The target is the uncharacterized protein YqzC from Bacillus subtilis: AVKDNKTVTEQDVNNYLDSKKLVSVNRDEYQKLLDSKEKSLNNDSGSDTKSDKVKTYKLTIKDGMSTADVSAILEKEGIISSAQDFNDYVIDAGYHKEIRAGEFKVKSDMSFKKIVKTLTR

The starting antibody Fv, numbered sequentially along each chain (H: heavy, L: light; target residues are unprefixed), is: VH: QVQLVQSGAEVKKPGASVKVSCKASGYTSANYAINWVRQAPRQGLEWMGMIVPDDGDTRYAQKFKDRVTMTRDTSTSTVYMELSSLRSEDTAVYYCARLRFSRSYGRSGNYWGQGTLVTVSS VL: DIVMTQTPLSLSVTPGQPASISCRSSESLLYSDGYNYLYWYLHKPGQPPQLLIYLASYRYSGVPDRFSGSGSGTDFTLKISRVEAEDVGVYYCMQSLDLPPTFGGGTKVEIK

A model of the two together, with the target as the first chain:
Amino acid sequence: AVKDNKTVTEQDVNNYLDSKKLVSVNRDEYQKLLDSKEKSLNNDSGSDTKSDKVKTYKLTIKDGMSTADVSAILEKEGIISSAQDFNDYVIDAGYHKEIRAGEFKVKSDMSFKKIVKTLTR
Amino acid sequence: QVQLVQSGAEVKKPGASVKVSCKASGYTSANYAINWVRQAPRQGLEWMGMIVPDDGDTRYAQKFKDRVTMTRDTSTSTVYMELSSLRSEDTAVYYCARLRFSRSYGRSGNYWGQGTLVTVSS
Amino acid sequence: DIVMTQTPLSLSVTPGQPASISCRSSESLLYSDGYNYLYWYLHKPGQPPQLLIYLASYRYSGVPDRFSGSGSGTDFTLKISRVEAEDVGVYYCMQSLDLPPTFGGGTKVEIK
Repeated sequence: AVKDNKTVTEQDVNNYLDSKKLVSVNRDEYQKLLDSKEKSLNNDSGSDTKSDKVKTYKLTIKDGMSTADVSAILEKEGIISSAQDFNDYVIDAGYHKEIRAGEFKVKSDMSFKKIVKTLTR
Repeated sequence: QVQLVQSGAEVKKPGASVKVSCKASGYTSANYAINWVRQAPRQGLEWMGMIVPDDGDTRYAQKFKDRVTMTRDTSTSTVYMELSSLRSEDTAVYYCARLRFSRSYGRSGNYWGQGTLVTVSS
Repeated sequence: DIVMTQTPLSLSVTPGQPASISCRSSESLLYSDGYNYLYWYLHKPGQPPQLLIYLASYRYSGVPDRFSGSGSGTDFTLKISRVEAEDVGVYYCMQSLDLPPTFGGGTKVEIK
């Protein structure tokens, strides 16, 4: 096969970025990072609630939910800023099969570790 | 850029303890576990446990839970694995490893120490 | 614990020829997020293990494209399209779906 005529694959892109010590992000995620940075620099958040208010949420985890499902709910409800970051944390720390079905109280000022410990009790 | 550097080889007698160090250099997050894996002669790889350096949280394989202790020193970015009541079958190369399993970070988050040979003989 | 069974135990390959290694798990490695938590390592004497494939089919950074992983559930395969001298060593599959993570027994690959 002629290498120069090959369609560029995701793995080709990953290899190039790695050789340059770079990462890729999608445009929506990049915009979220920029918006998050602007919120931390300003008191005028894009939400109805000021960032210094602690939100409490009653999370229900059903049998069969993945860590990605739980993470998405936590982000949607404003408990965490990034579902992807939380999901990655849970999987990399080995907690993903230790999260239990049930009802849990979580707060927006909790660290990822505290949230996970709450969900694995 | 991340390197895990382990302490040197050790020779121990049965019944003694050994403490192997694993120092991280370069960028790494203290929130992600350092795993310990060993390989005895003519044997496969065997997971022993892990420690999260940030808070010292540990999980041990059932086989080792009564003899292994993992600790950390966050000021030096070092974790330790101590195995007590050594037996001849504990002769092995011991590795520390920072392993990332997720879709987002599994591509480049896998770092292993160089290994530490522990020999247990009378 | 999830038991990982590899075949063959050893493989003697002419340089430039393909190689195929099988790994079977005692439980499905497919998690509810849609990924199989299966990893392939190469362990060369005197070196730490090197990750080749993560999540069953994704190449780790810097791994040549002659290495490919496939499979789902309980049956997984590592293929080397053209074995080179530097590919000699012991190949291990590993699962990270459940604690403890567990390894297969290894497949020794040699050049003849």

Every structure and binding verdict here comes from prediction rather than measurement.

What does H:F101R do in CDR-H3? It ranks worse, so the starting design stays as the baseline. Phenylalanine hydrogen-bonds to Asp92 through its own backbone, whereas arginine rests against Ile91 and Asp92 and bonds to the latter's backbone. The pose shifts and CDR-H2 loses its salt bridges to Lys113, which may be the cost.

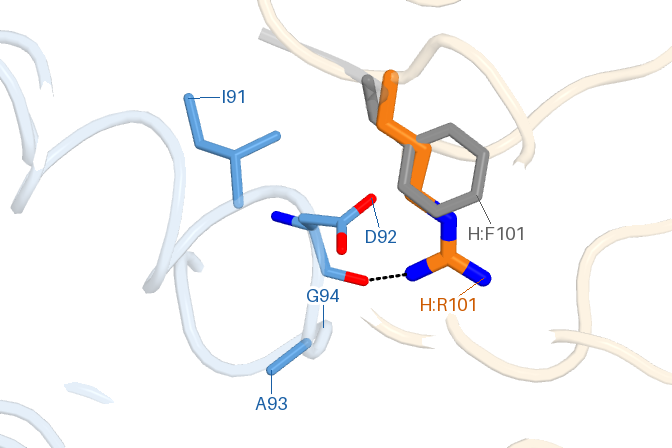
H:F101R beside Ile91, Asp92, Ala93 and Gly94, with the old side chain gray, the new one orange and target residues blue. Throughout, dashed lines are the polar contacts of just the one model drawn; the text follows the consensus of the predictions, so the two can differ.

How does H:D54S + L:S96A fare? The pair is predicted to boost binding and becomes the baseline. In CDR-H2, serine gives up a salt bridge to Lys113. In CDR-L3, alanine makes a backbone hydrogen bond to His96, which its predecessor only grazed, and L:Tyr37 also meets His96 in the shifted pose. A closer fit there may explain the gain, though neither substitution is isolated.

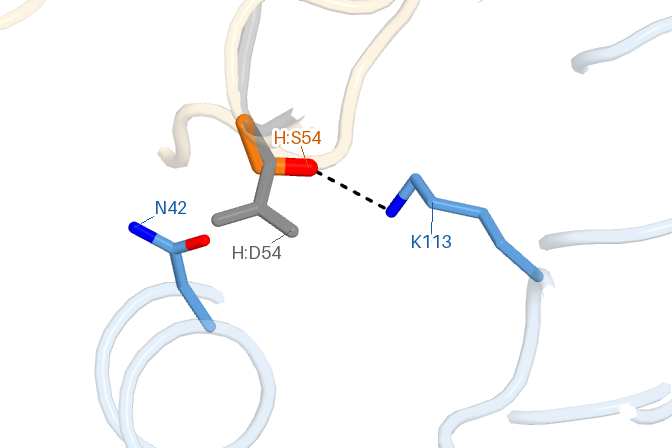
H:D54S with Asn42 and Lys113, the old binder overlaid on the new pose.

What about H:S29F + L:S32G? It ranks about the same and is not kept. Neither residue at the CDR-H1 position holds a steady contact, while glycine in CDR-L1 loses most of serine's packing against Ser66. That contact appears dispensable, although new ones in the altered pose could compensate.

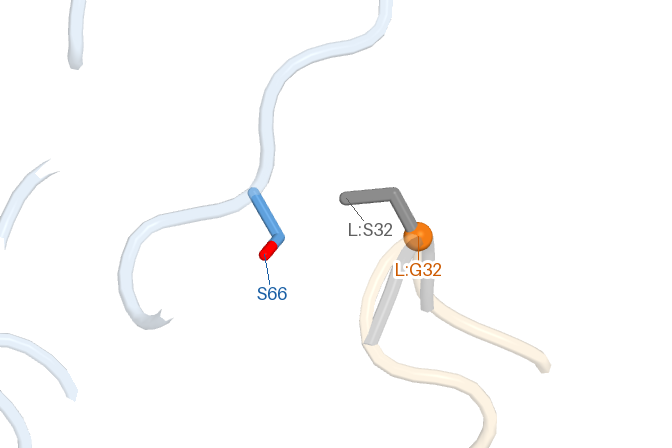
L:S32G near Ser66, the old binder overlaid on the new pose.

Does H:R100T change the prediction? Hardly, and the baseline stays. This CDR-H3 arginine packs against Asp92 and forms a salt bridge with it, while threonine scarcely reaches it. A new salt bridge from H:Arg107 to Asp85 may offset the loss.

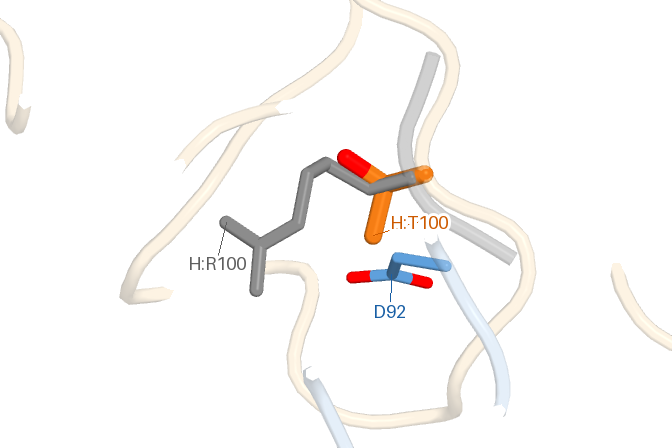
H:R100T near Asp92, the old binder overlaid on the new pose.

What comes of L:L97Y + L:L99N in CDR-L3? This step is predicted to weaken binding. Tyrosine keeps leucine's backbone bond to His96 and its packing against Lys97, while asparagine trades contact with Gly94 for a hydrogen bond to Glu98. The pose moves and L:Tyr31 loses its bond to the His96 backbone, a possible cause that cannot be assigned to either substitution.

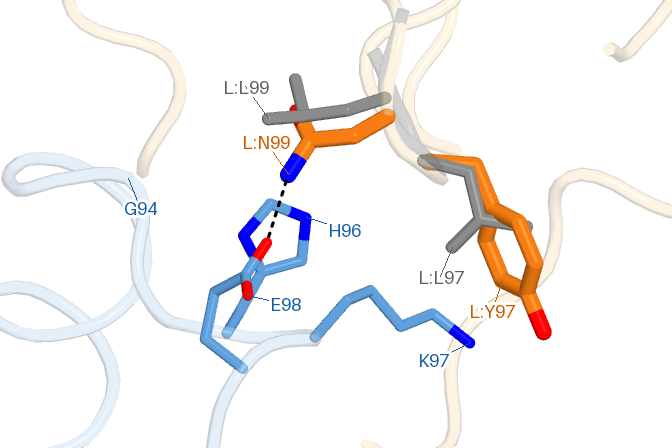
L:L97Y + L:L99N with Gly94, His96, Lys97 and Glu98, the binders overlaid.

Where does H:S108Q land? About level with the baseline, which stays. Glutamine reaches Tyr30 from a CDR-H3 position that had no steady contact, but H:Ser102 loses a hydrogen bond to Asp92. An added contact need not mean a better design.

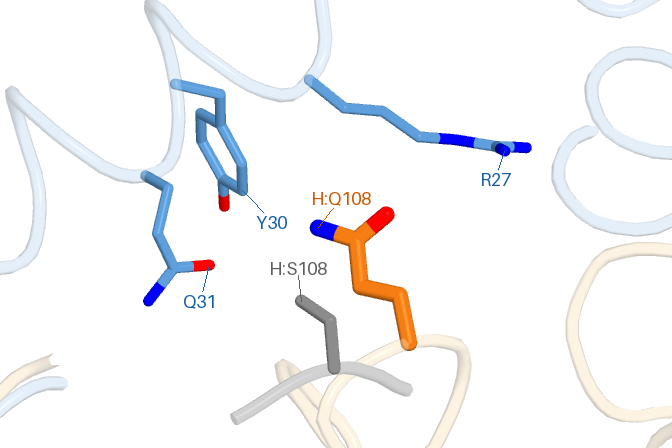
H:S108Q with Arg27, Tyr30 and Gln31.

How does H:S54L + L:Y31S compare? It is inferior by the score. The heavy-chain position has no steady contact before or after. In CDR-L1, however, L:Tyr31 lies against Ser66, Thr67, His96 and Lys97 and hydrogen-bonds to the backbones of Thr67 and His96. The much smaller serine keeps none of this, making it the likelier culprit.

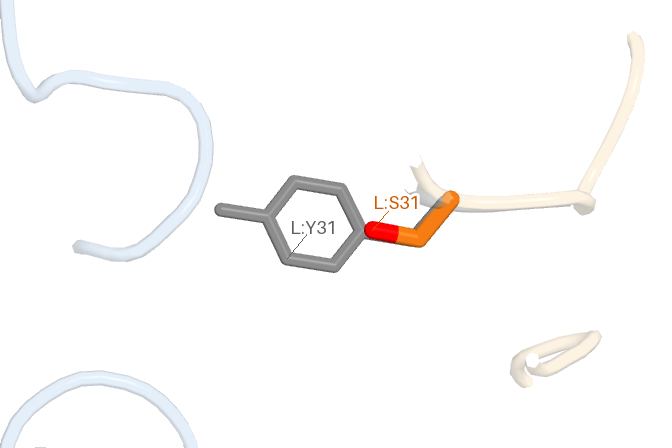
L:Y31S, the old binder overlaid on the new pose.

What is the effect of H:D55W + L:L97Y? It probably ranks worse. Tryptophan extends a CDR-H2 contact with Lys113 to Tyr95 and Val116, and tyrosine adds a hydrogen bond to Lys97. Yet H:Asp57 loses its salt bridge to Lys117 and H:Arg59 its packing against Tyr95, so the larger rings may disturb useful neighbors.

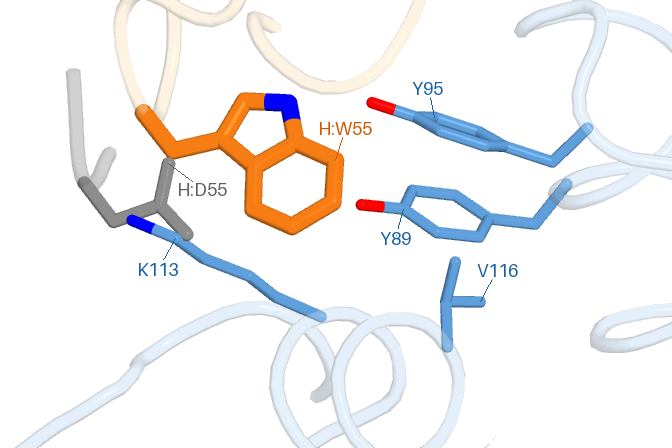
H:D55W among Tyr89, Tyr95, Lys113 and Val116.

And H:A30T + L:D98E? The pair is predicted to strengthen binding and is carried forward. The CDR-H1 position remains without a steady contact. In CDR-L3, glutamate keeps aspartate's packing against Lys97 but no longer sits close to the target's Glu98. Reduced repulsion between acids is a plausible reason, though the paired step cannot prove it.

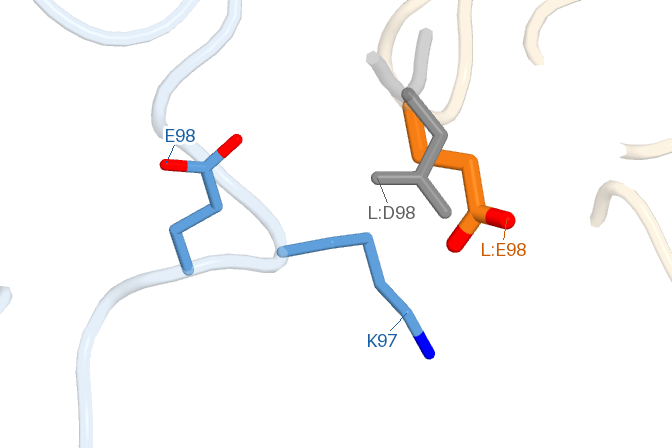
L:D98E beside the target's Lys97 and Glu98.

What happens with H:N110Q + L:S32G? The ranking is essentially unchanged, and neither is kept. The CDR-H3 position has no steady contact with either amide, and glycine again loosens contact with Ser66 at no evident net cost.

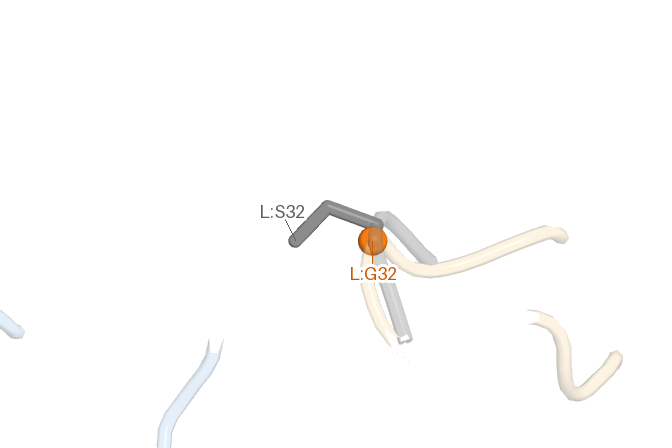
L:S32G, the old binder overlaid on the new pose.

How does L:Y31D fare? It is predicted to diminish binding sharply. Aspartate forms a salt bridge with Lys97, but the ring's broad packing and the bonds to the target's backbone disappear, and the pose shifts. This step isolates L:Tyr31 and suggests that a charge pair cannot replace its fit against the target's loops.

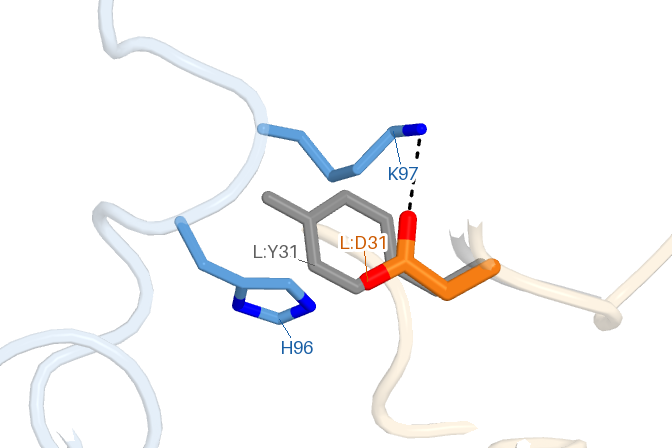
L:Y31D with His96 and Lys97, the binders overlaid.

What does H:R107K + L:L97Y bring? A worse ranking. Neither basic residue in CDR-H3 holds a steady contact, and tyrosine again adds a hydrogen bond to Lys97. As the pose shifts, H:Asp55 loses its bonds to Tyr89 and Lys113. Tyrosine recurs in three unfavorable or probably unfavorable pairs, which casts suspicion on it without isolating it.

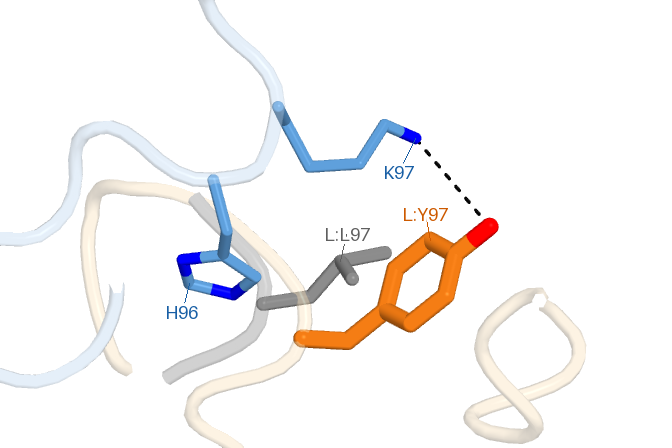
L:L97Y beside His96 and Lys97.

What about L:L97Q alone? It ranks slightly worse. Glutamine preserves the backbone bond to His96 and the contact with Lys97, but L:Tyr31 slips off Thr67 and L:Tyr37 off His96. Leucine may help seat the surrounding light-chain residues.

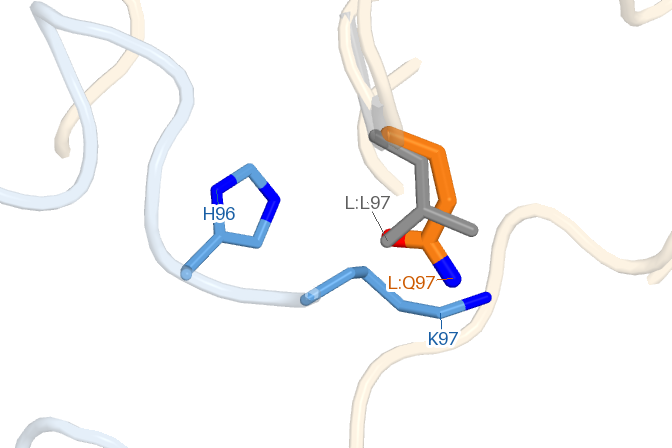
L:L97Q with His96 and Lys97, the binders overlaid.

Where does L:E98S land? It is superior by the score and becomes the baseline. Serine packs against Lys97 as glutamate did, and H:Ser102 loses a hydrogen bond to Asp92, so the contacts alone do not explain the gain. Removing negative charge near the target's Glu98 would fit the trend from aspartate to glutamate to serine.

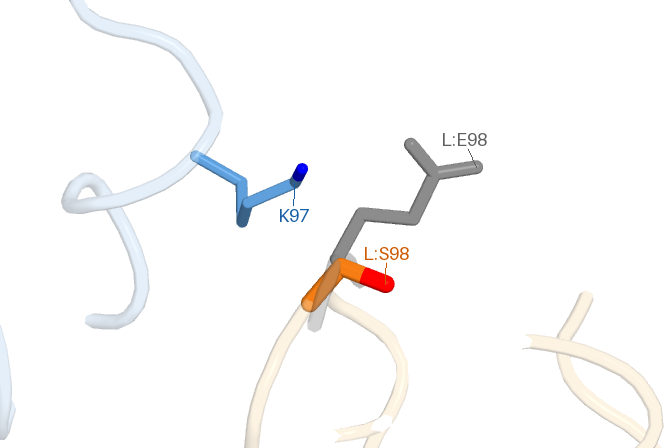
L:E98S beside Lys97.

Does H:A33N alter the ranking? Not appreciably, so alanine stays. Asparagine in CDR-H1 turns a glancing contact with Asp92 into a hydrogen bond to its backbone. Meanwhile H:Arg100 loses its salt bridge and H:Ser102 its hydrogen bond to Asp88, perhaps an even trade.

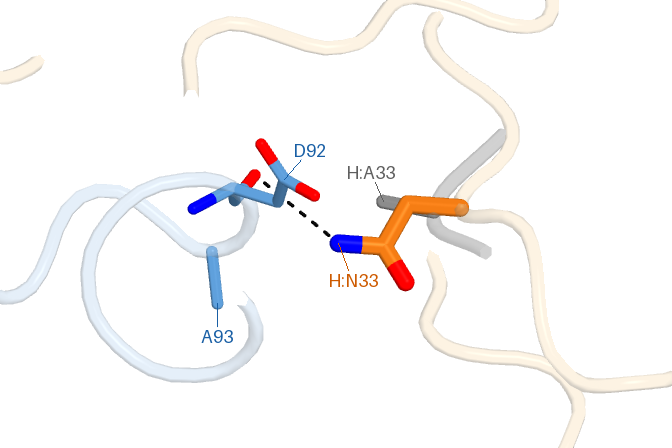
H:A33N with Asp92 and Ala93, the binders overlaid.

How does H:N31K + H:R100V compare? It is predicted to weaken binding. Lysine gives a previously unengaged CDR-H1 position a salt bridge to Asp85. But in this baseline H:Arg100 bridges both Asp88 and Asp92, and the short, uncharged valine only brushes Asp92. That loss probably outweighs the gain.

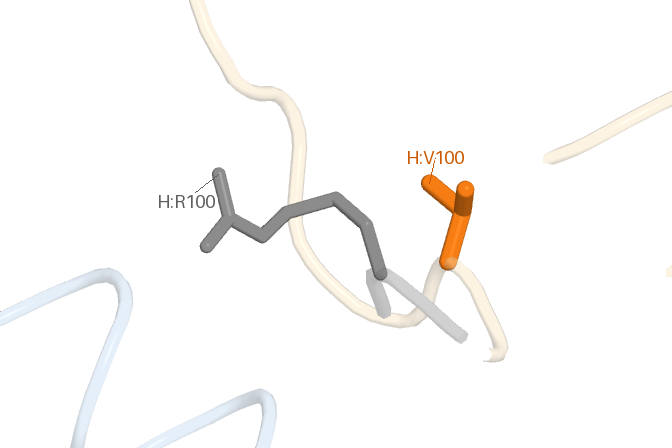
H:R100V, the old binder overlaid on the new pose.

What comes of H:N31K + H:P53N? It roughly ties with the baseline and is not adopted. Lysine again pairs with Asp85 but also lies against the like-charged Lys21, and the CDR-H2 position has no steady contact either way. H:Arg100 loses only its Asp88 bridge, and the tie points toward valine as the previous step's problem.

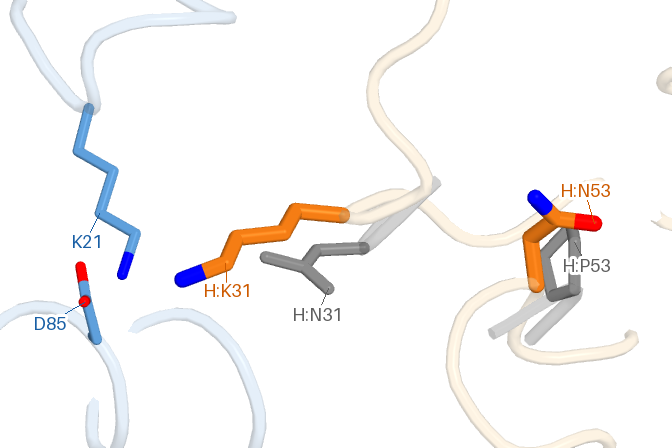
H:N31K + H:P53N with Lys21 and Asp85, the binders overlaid.

And H:V52I + H:R100V? It ranks worse. Isoleucine in CDR-H2 rests against Tyr89 just as valine did, while replacing arginine again removes the salt bridges to Asp88 and Asp92. That is the likely cause: threonine was tolerated here earlier, but arginine then bridged only Asp92, and another salt bridge appeared in its absence.

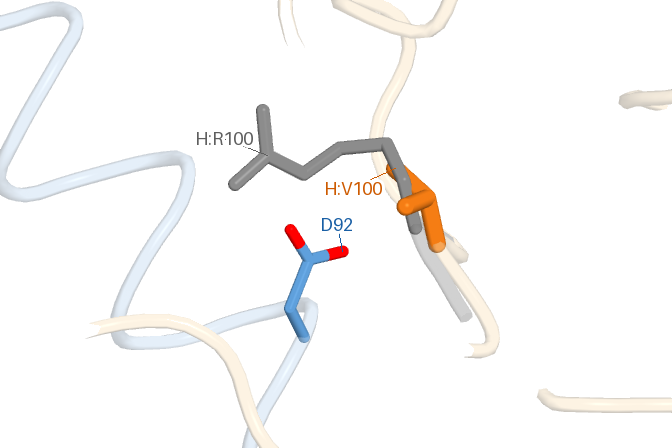
H:R100V beside Asp92.

The best design carries H:A30T + H:D54S + L:S96A + L:D98S and ranks far better than the start, with a confidently predicted interface: VH: QVQLVQSGAEVKKPGASVKVSCKASGYTSTNYAINWVRQAPRQGLEWMGMIVPSDGDTRYAQKFKDRVTMTRDTSTSTVYMELSSLRSEDTAVYYCARLRFSRSYGRSGNYWGQGTLVTVSS VL: DIVMTQTPLSLSVTPGQPASISCRSSESLLYSDGYNYLYWYLHKPGQPPQLLIYLASYRYSGVPDRFSGSGSGTDFTLKISRVEAEDVGVYYCMQALSLPPTFGGGTKVEIK

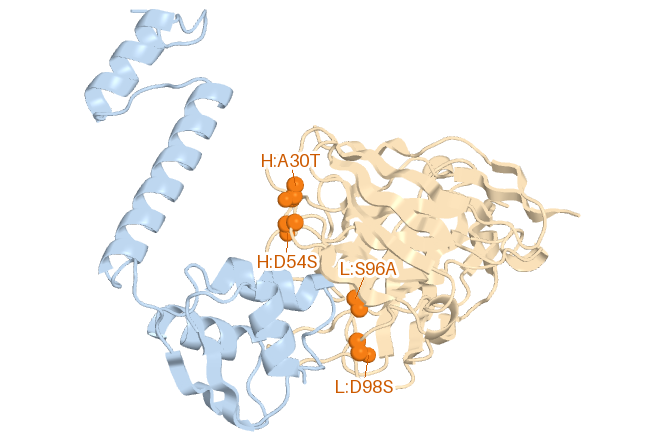
The final complex, with the target pale blue, the binder pale orange and side chains that differ from the start as orange spheres.

What does YqzC want from a binder? At the surface formed by Ser66, Thr67, His96 and Lys97, the predictions most clearly favor L:Tyr31, with a ring to pack and a hydroxyl to bond to the target's backbone. L:Tyr37 packs against Ile91 and His96, while L:Ala96 and L:Leu97 hold His96 through their backbones. Beside them, the small, neutral L:Ser98 is preferred to an acid.

Along the helix bearing Gln84, Asp88 and Asp92, the favored design offers positive charge from H:Arg100 and hydrogen bonds from H:Ser102, H:Ser104 and the backbone of H:Phe101. CDR-H2 supplies complementary charges, with H:Asp55 against Lys113, H:Asp57 paired with Lys117 and H:Arg59 with Glu98.

The predictions argue against shrinking L:Tyr31, putting arginine in place of H:Phe101 or, more mildly, glutamine in place of L:Leu97. Paired steps also count against H:R100V and L:L97Y. New peripheral contacts tend to bring little, especially when these central ones are disturbed.